# Designing a nanobody against a Derxia DUF6156 protein

The target is a DUF6156 family protein from Derxia: MTVTTDTPVLRHFVTYTGVKLPLKLLDEVPESGLSNRNTFFRGWFDAEERVVKIEKSVYGEVELRHSYDYHPNGRVAKAVIELADEQTTVMTFDEDGGLLSSETSETDED

The starting nanobody, numbered sequentially along its chain: QVQLVESGGGLVQAEGSLRLSCLVSGDIPGGPTMGWYRQAPGKQREFVARISSKGSTKYADSVRGRFTISKDNSKKTLYLQMGSLQPEDTAVYYCRLLASMIYWGQGTQVTVSS

Predicted complex (target, then binder):
Amino acid sequence: MTVTTDTPVLRHFVTYTGVKLPLKLLDEVPESGLSNRNTFFRGWFDAEERVVKIEKSVYGEVELRHSYDYHPNGRVAKAVIELADEQTTVMTFDEDGGLLSSETSETDED
Amino acid sequence: QVQLVESGGGLVQAEGSLRLSCLVSGDIPGGPTMGWYRQAPGKQREFVARISSKGSTKYADSVRGRFTISKDNSKKTLYLQMGSLQPEDTAVYYCRLLASMIYWGQGTQVTVSS
Repeated sequence: MTVTTDTPVLRHFVTYTGVKLPLKLLDEVPESGLSNRNTFFRGWFDAEERVVKIEKSVYGEVELRHSYDYHPNGRVAKAVIELADEQTTVMTFDEDGGLLSSETSETDED
Repeated sequence: QVQLVESGGGLVQAEGSLRLSCLVSGDIPGGPTMGWYRQAPGKQREFVARISSKGSTKYADSVRGRFTISKDNSKKTLYLQMGSLQPEDTAVYYCRLLASMIYWGQGTQVTVSS
């Protein structure tokens, strides 16, 4: 079971909206439009144009990363949210969008 | 939408105390880590204190022993108790919350006069 032709397509955005997952990225820009921006978003999109990874870049550092897996019906099945190397949350959802689990770990817990 | 609203700032004499509050509104999935940052004029925003979802705390060296971070989950409120305040503590203080995104409040001014 090998994905032979589907490399996610990288796109760049200025901002986002919404509080639900996946985030909706807004104000798409070409890579040439990034030269004077300290803050922007990268989004990787699969062949169905669903976002599978998001990064927020701040001063050349990745401040956060989201990763998404989807149910066959197109709704989010799993989200991994990594924030500032401080916190990771893994969430899973049923086919109707209901939250099944949410587990958070912090890097400073030791 | 998630909003963070700070309050409790103001003018206080050196060696005085203030208690800052940060009210969280909106739906937040997951277990958030929360913290306080501050920015004095002409300086970069700096870490002050952080409390994890499990209640573990961390402080900047400059405030350790003088400031105490706490939270009340039933009131969705983060606190910073600031004691033995000095003029160098003068800054805008910001609440930060780590959830699906990193959220910041608008800030509350703390001014410590000598």

Every structure and effect described here comes from a computed prediction, and none has been measured.

## CDR3 and the neighboring loops

Round 1. Binder R50 grazes target E86 and D108, L98 rests against target L83 and Q87, and S100 makes a backbone hydrogen bond to target H66. What does R50H/L98I/S100G do?

Result: It is predicted to be strongly deleterious. The binder cannot be placed reliably, and no single mutation can be blamed.

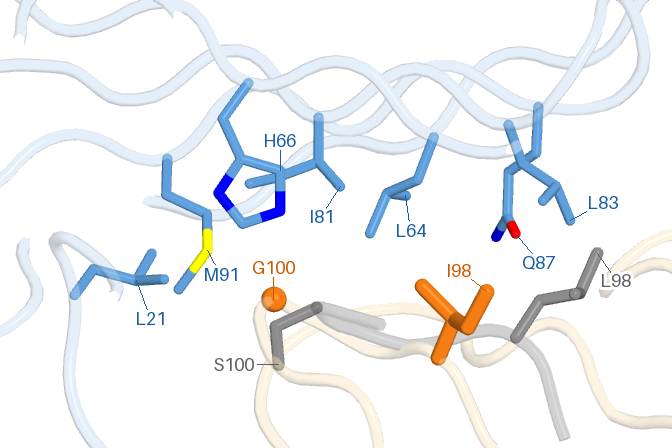
S100G and L98I near target H66, L83 and Q87, with old side chains gray, new ones orange and target residues blue. Only one of the repeated predictions is pictured each time, with dashes for its possible hydrogen bonds; the text counts only contacts that most of the models share.

Round 2. Binder R96 forms a salt bridge with target E86. What happens when it changes along with R50 and L98, in R50L/R96V/L98I?

Result: The variant comes out far behind the start, with no dependable binding position. Removing two positive charges near acidic target residues may contribute, as may L98I.

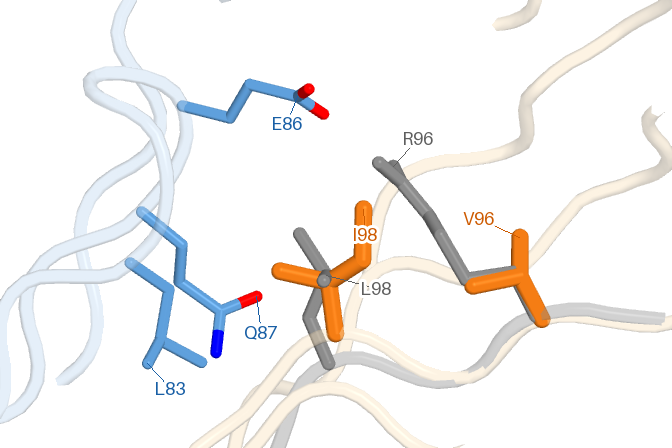
L98I and R96V, overlaid on the earlier pose, beside target L83, E86 and Q87.

Round 3. Binder P29 in CDR1 and S56 in CDR2 have no lasting target contact, while S100 bonds to target H66. How does P29L/S56D/S100N fare?

Result: It is predicted to be beneficial and becomes the best design so far. N100 keeps the backbone bond, D56 remains out of contact, and L29 brushes target V19, L21 and M91. Binder G31 gains a backbone hydrogen bond to target T89, while binder K54 gains a hydrogen bond to target T104 and a salt bridge to target E106. The broader interface may explain the gain, though the mutations' contributions cannot be separated.

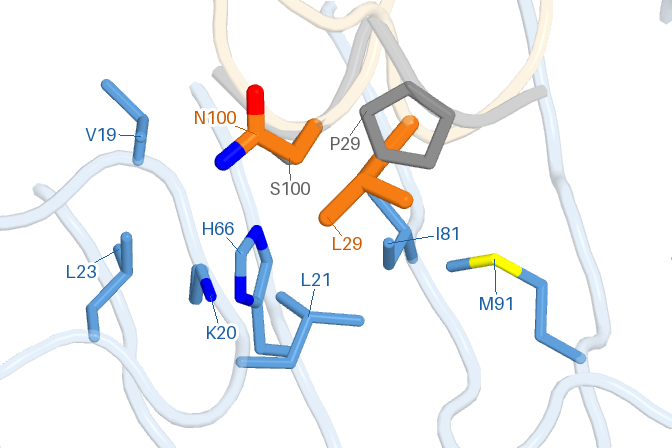
S100N and P29L with target V19, L21, H66 and M91.

## CDR2 and the target's acidic residues

Round 4. Binder R50 now pairs with target E86, S53 hydrogen-bonds to target E106, and L98 lies against target L83, E86 and Q87. What follows from R50I/S53A/L98I?

Result: The prediction puts it far behind the best design so far, without a trustworthy placement. Every variant containing L98I has fared this way, suggesting that branching nearer the backbone fits poorly, but that mutation is never tested alone.

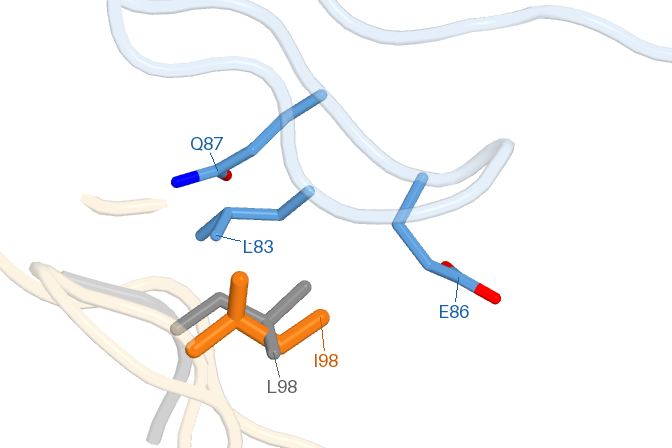
L98I beside target L83, E86 and Q87.

Round 5. Binder S52 sits against target E106, K58 skims target D110, and I102 contacts target E63 and L83. What is the effect of S52D/K58R/I102F?

Result: Much weaker binding is predicted, and the binder's position is uncertain. D52 may repel target E106, or F102 may be too bulky.

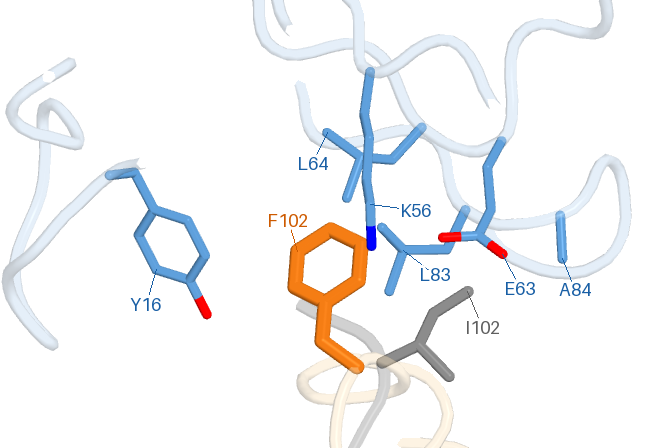
I102F, overlaid on the earlier pose, near target E63, L64 and L83.

Round 6. What if only binder S52, which touches target E106, changes through S52I?

Result: The mutation is predicted to be roughly neutral and is not kept. I52 still touches target E106, but hydrogen bonds to that residue from binder T33 and S53 are lost, as is binder R50's salt bridge to target E86. Packing by the larger side chain may offset these losses.

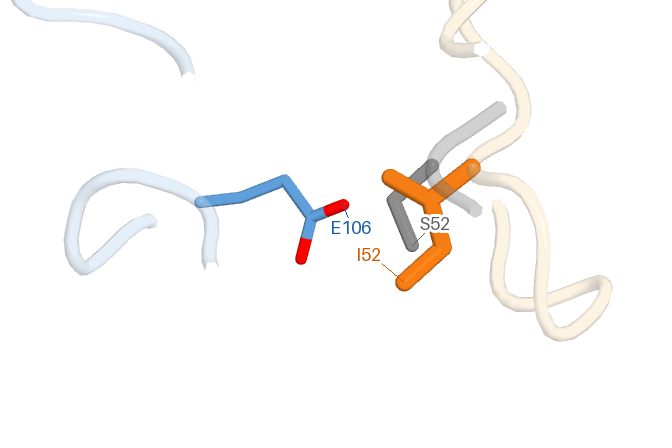
S52I next to target E106.

Round 7. Binder K58 makes only glancing contact with target D110. How does K58P compare?

Result: It comes out behind in the prediction. P58 has no stable contact, and binder G31 and T33 lose backbone hydrogen bonds to the target, although binder L29 and M101 gain packing. Proline restricts the backbone and lacks an amide hydrogen, so it may shift the neighboring loops.

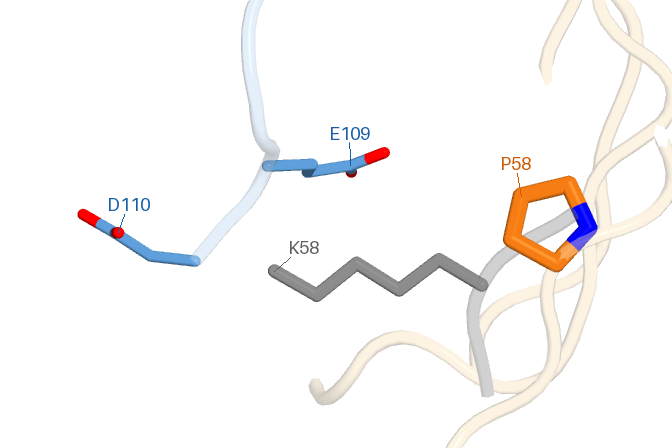
K58P near target E109 and D110.

## Around target L21 and E106

Round 8. Binder N100 makes a backbone hydrogen bond to target H66. What does N100T change?

Result: Tighter binding is predicted, and T100 is carried forward. It keeps the bond and adds packing against target L21, though binder R50 loses its salt bridge to target E86. Threonine's methyl group probably suits that leucine better than a polar amide does.

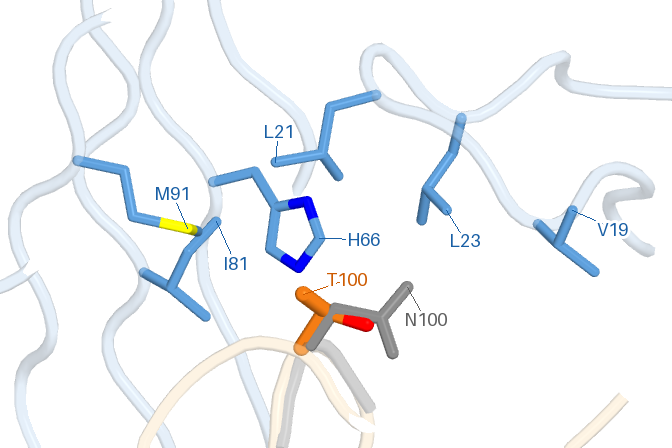
N100T among target V19, L21 and H66.

Round 9. Binder S53 hydrogen-bonds to target E106 through both backbone and side chain. What happens with S53D?

Result: The mutation is predicted to be beneficial and joins the best design so far. D53 has no lasting target contact, and binder G31, T33 and S52 also lose interactions, but binder L29 settles against target L21, M91 and F93. Repulsion from target E106 may tilt the binder toward this hydrophobic patch.

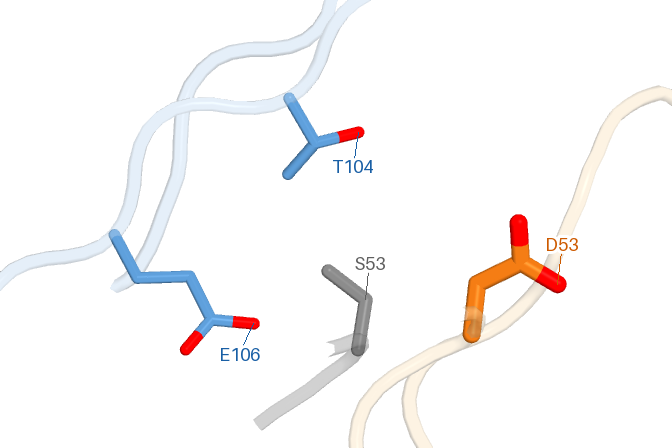
S53D with target T104 and E106.

## CDR1, CDR3 and the hydrophobic surface

Round 10. Binder L29 contacts target L21, M91 and F93, I102 meets target E63 and L83, and Y103 grazes target Y16. How does L29F/I102V/Y103L perform?

Result: It falls far behind in the prediction, and no reliable complex emerges. F29 may crowd the patch or V102 may leave a gap, but neither effect is isolated.

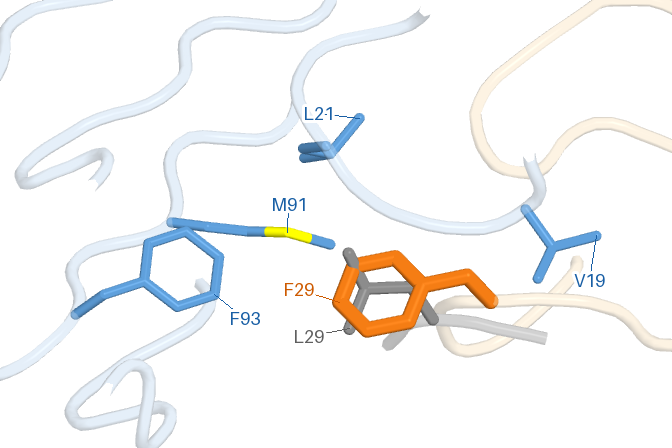
L29F facing target V19, L21, M91 and F93.

Round 11. What does I102P alone do where the binder leans on target E63 and L83?

Result: The variant is predicted to bind more weakly. P102 only brushes target E63, L64 and L83, probably because its compact ring lacks isoleucine's reach.

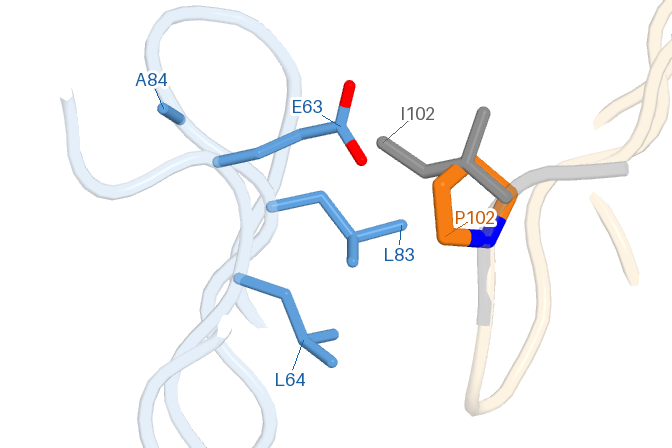
I102P beside target E63, L64 and L83.

Round 12. Binder G30 lightly touches target M91 and L99. What is the effect of G30R?

Result: A large loss is predicted. R30 merely skims target S102, and although binder D27 gains contact with target V19, binder L29 loses target F93. A long side chain replacing flexible glycine may rearrange CDR1.

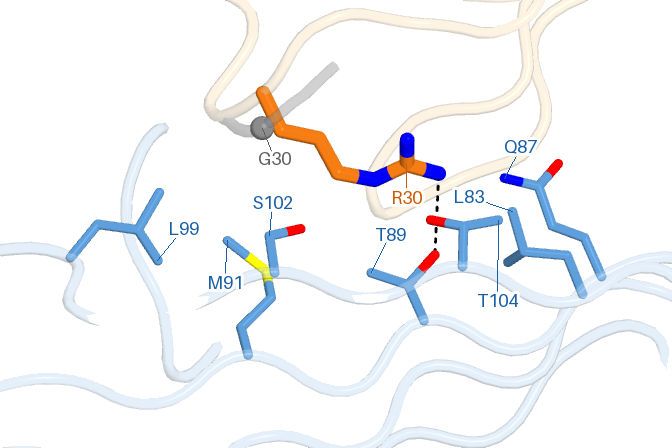
G30R near target M91, L99 and S102.

Round 13. Binder T100 rests on target L21 and makes a backbone bond to target H66. What happens when T100V exchanges its hydroxyl for a methyl group?

Result: The exchange is predicted to be strongly deleterious. V100 keeps both contacts, so they do not explain the drop. Binder L29 does lose target F93, hinting that the hydroxyl helps position the loops.

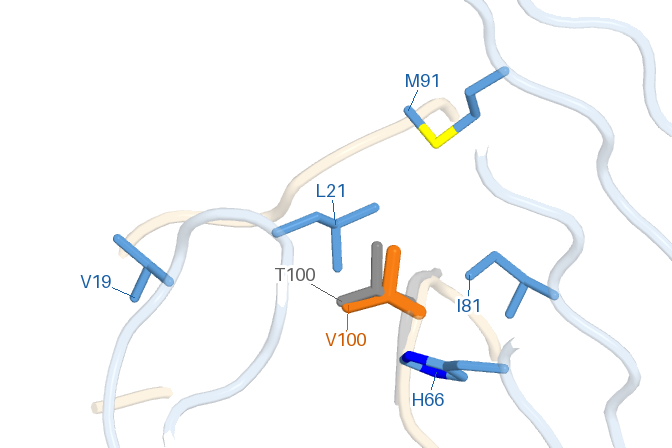
T100V with target L21, H66 and M91.

Round 14. Binder M101 nestles among target Y16, L23, F41 and L64, with I102 against target E63 and L83 and Y103 just reaching target Y16. What does M101S/I102L/Y103M do?

Result: The design comes out far behind, with no convincing predicted placement. Small, polar serine probably cannot fill methionine's hydrophobic site, although the other mutations may also matter.

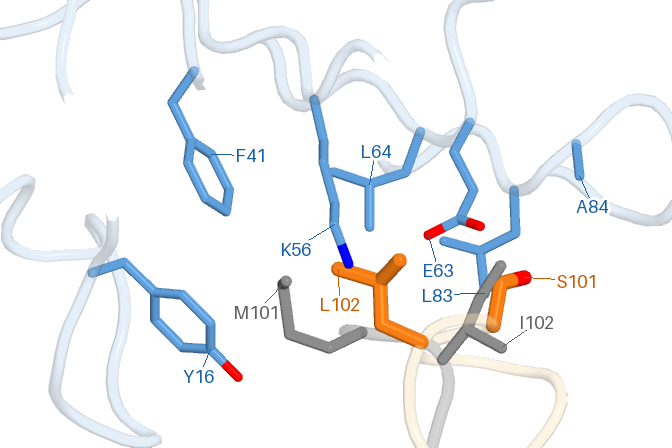
I102L and M101S, overlaid on the earlier pose, near target Y16, F41, L64 and L83.

Round 15. With D53 now in the binder, how does T100N, restoring asparagine beside target L21 and H66, fare?

Result: It is predicted to bind much more weakly. The backbone bond survives, but position 100 no longer packs against target L21, and binder L29 loses target F93. As in round 8, threonine appears the better fit for this surface.

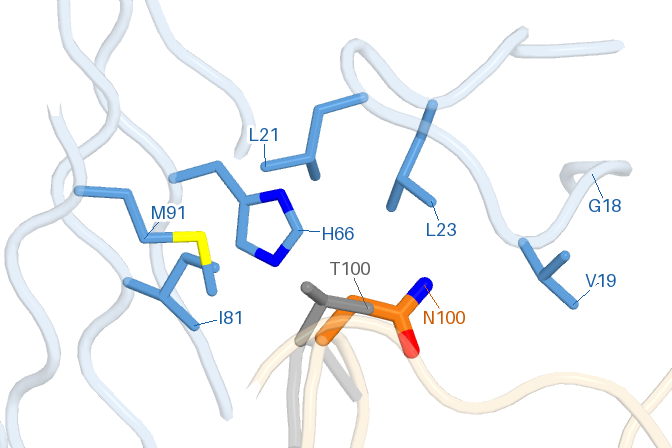
T100N among target V19, L21 and H66.

Round 16. Binder G30 lies near target M91 and L99, R96 pairs with target E86, and M101 contacts target Y16, L23, F41 and L64. What follows from G30I/R96N/M101Y?

Result: The combination is predicted to be highly deleterious, leaving the binding position unresolved. A stiffer CDR1, a missing salt bridge and an oversized residue 101 are all plausible causes.

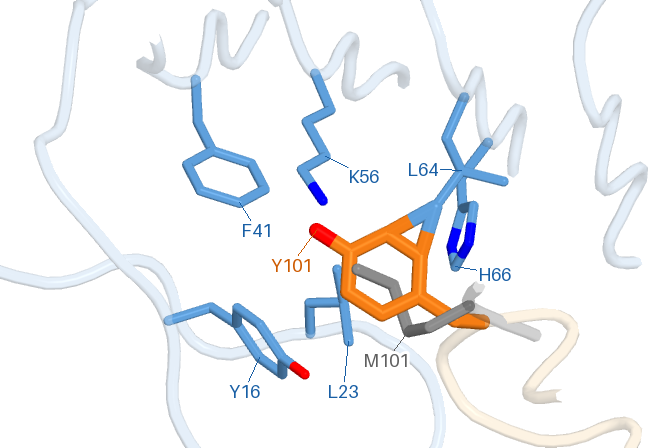
M101Y with target Y16, L23, F41 and L64.

Round 17. Binder P32 and M34 have no consistent target contact, while T100 engages target L21 and H66. How does P32V/M34L/T100I compare?

Result: It lands far behind in the prediction. V32 and L34 remain out of contact, while I100 keeps threonine's contacts and adds target V19, so contacts do not account for the loss. The missing hydroxyl or an altered CDR1 shape might.

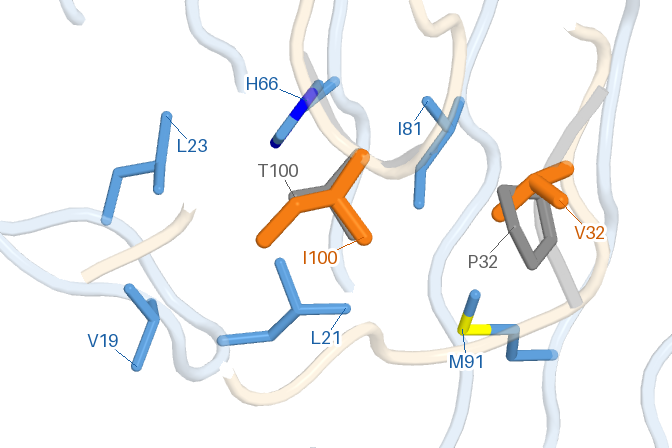
T100I and P32V with target V19, L21 and H66.

## The whole interface

The best design overall carries P29L/S53D/S56D/S100T: QVQLVESGGGLVQAEGSLRLSCLVSGDILGGPTMGWYRQAPGKQREFVARISDKGDTKYADSVRGRFTISKDNSKKTLYLQMGSLQPEDTAVYYCRLLATMIYWGQGTQVTVSS

It comes out far ahead of the start in the prediction, and its interface is modelled with moderate confidence.

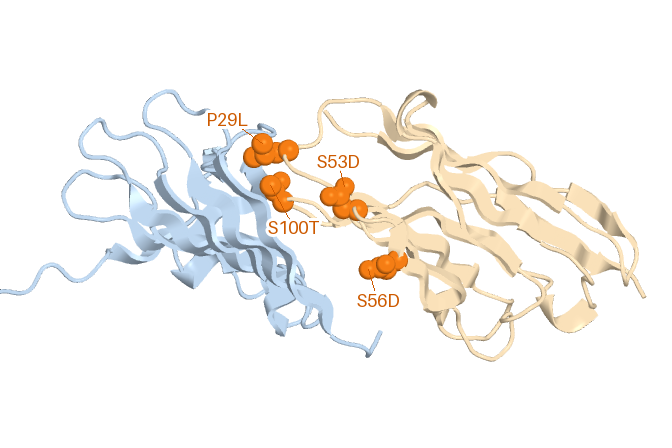
The final complex, with the target pale blue, the binder pale orange and side chains that differ from the start as orange spheres.

The predictions favor a largely hydrophobic CDR3: L98 against target L83, E86 and Q87, M101 among target Y16, L23, F41 and L64, and I102 against target E63 and L83. At binder position 100 they prefer threonine, which offers both a methyl group and a hydroxyl, over asparagine or valine. In CDR1, they favor leucine 29 seated on target L21, M91 and F93.

Around this core, binder R96 pairs with target E86, binder R50 pairs with target E106 and D110, and binder Q1 and T33 hydrogen-bond to target T17 and Q87, respectively. Aspartate is favored at binder position 53 despite having no lasting contact. Support for binder L29, R50, R96, L98 and M101 is less direct, since they change only in combinations.

The predictions argue against proline at binder positions 58 and 102, arginine at 30, and combinations that strip the interface arginines or reshape CDR3's hydrophobic side chains.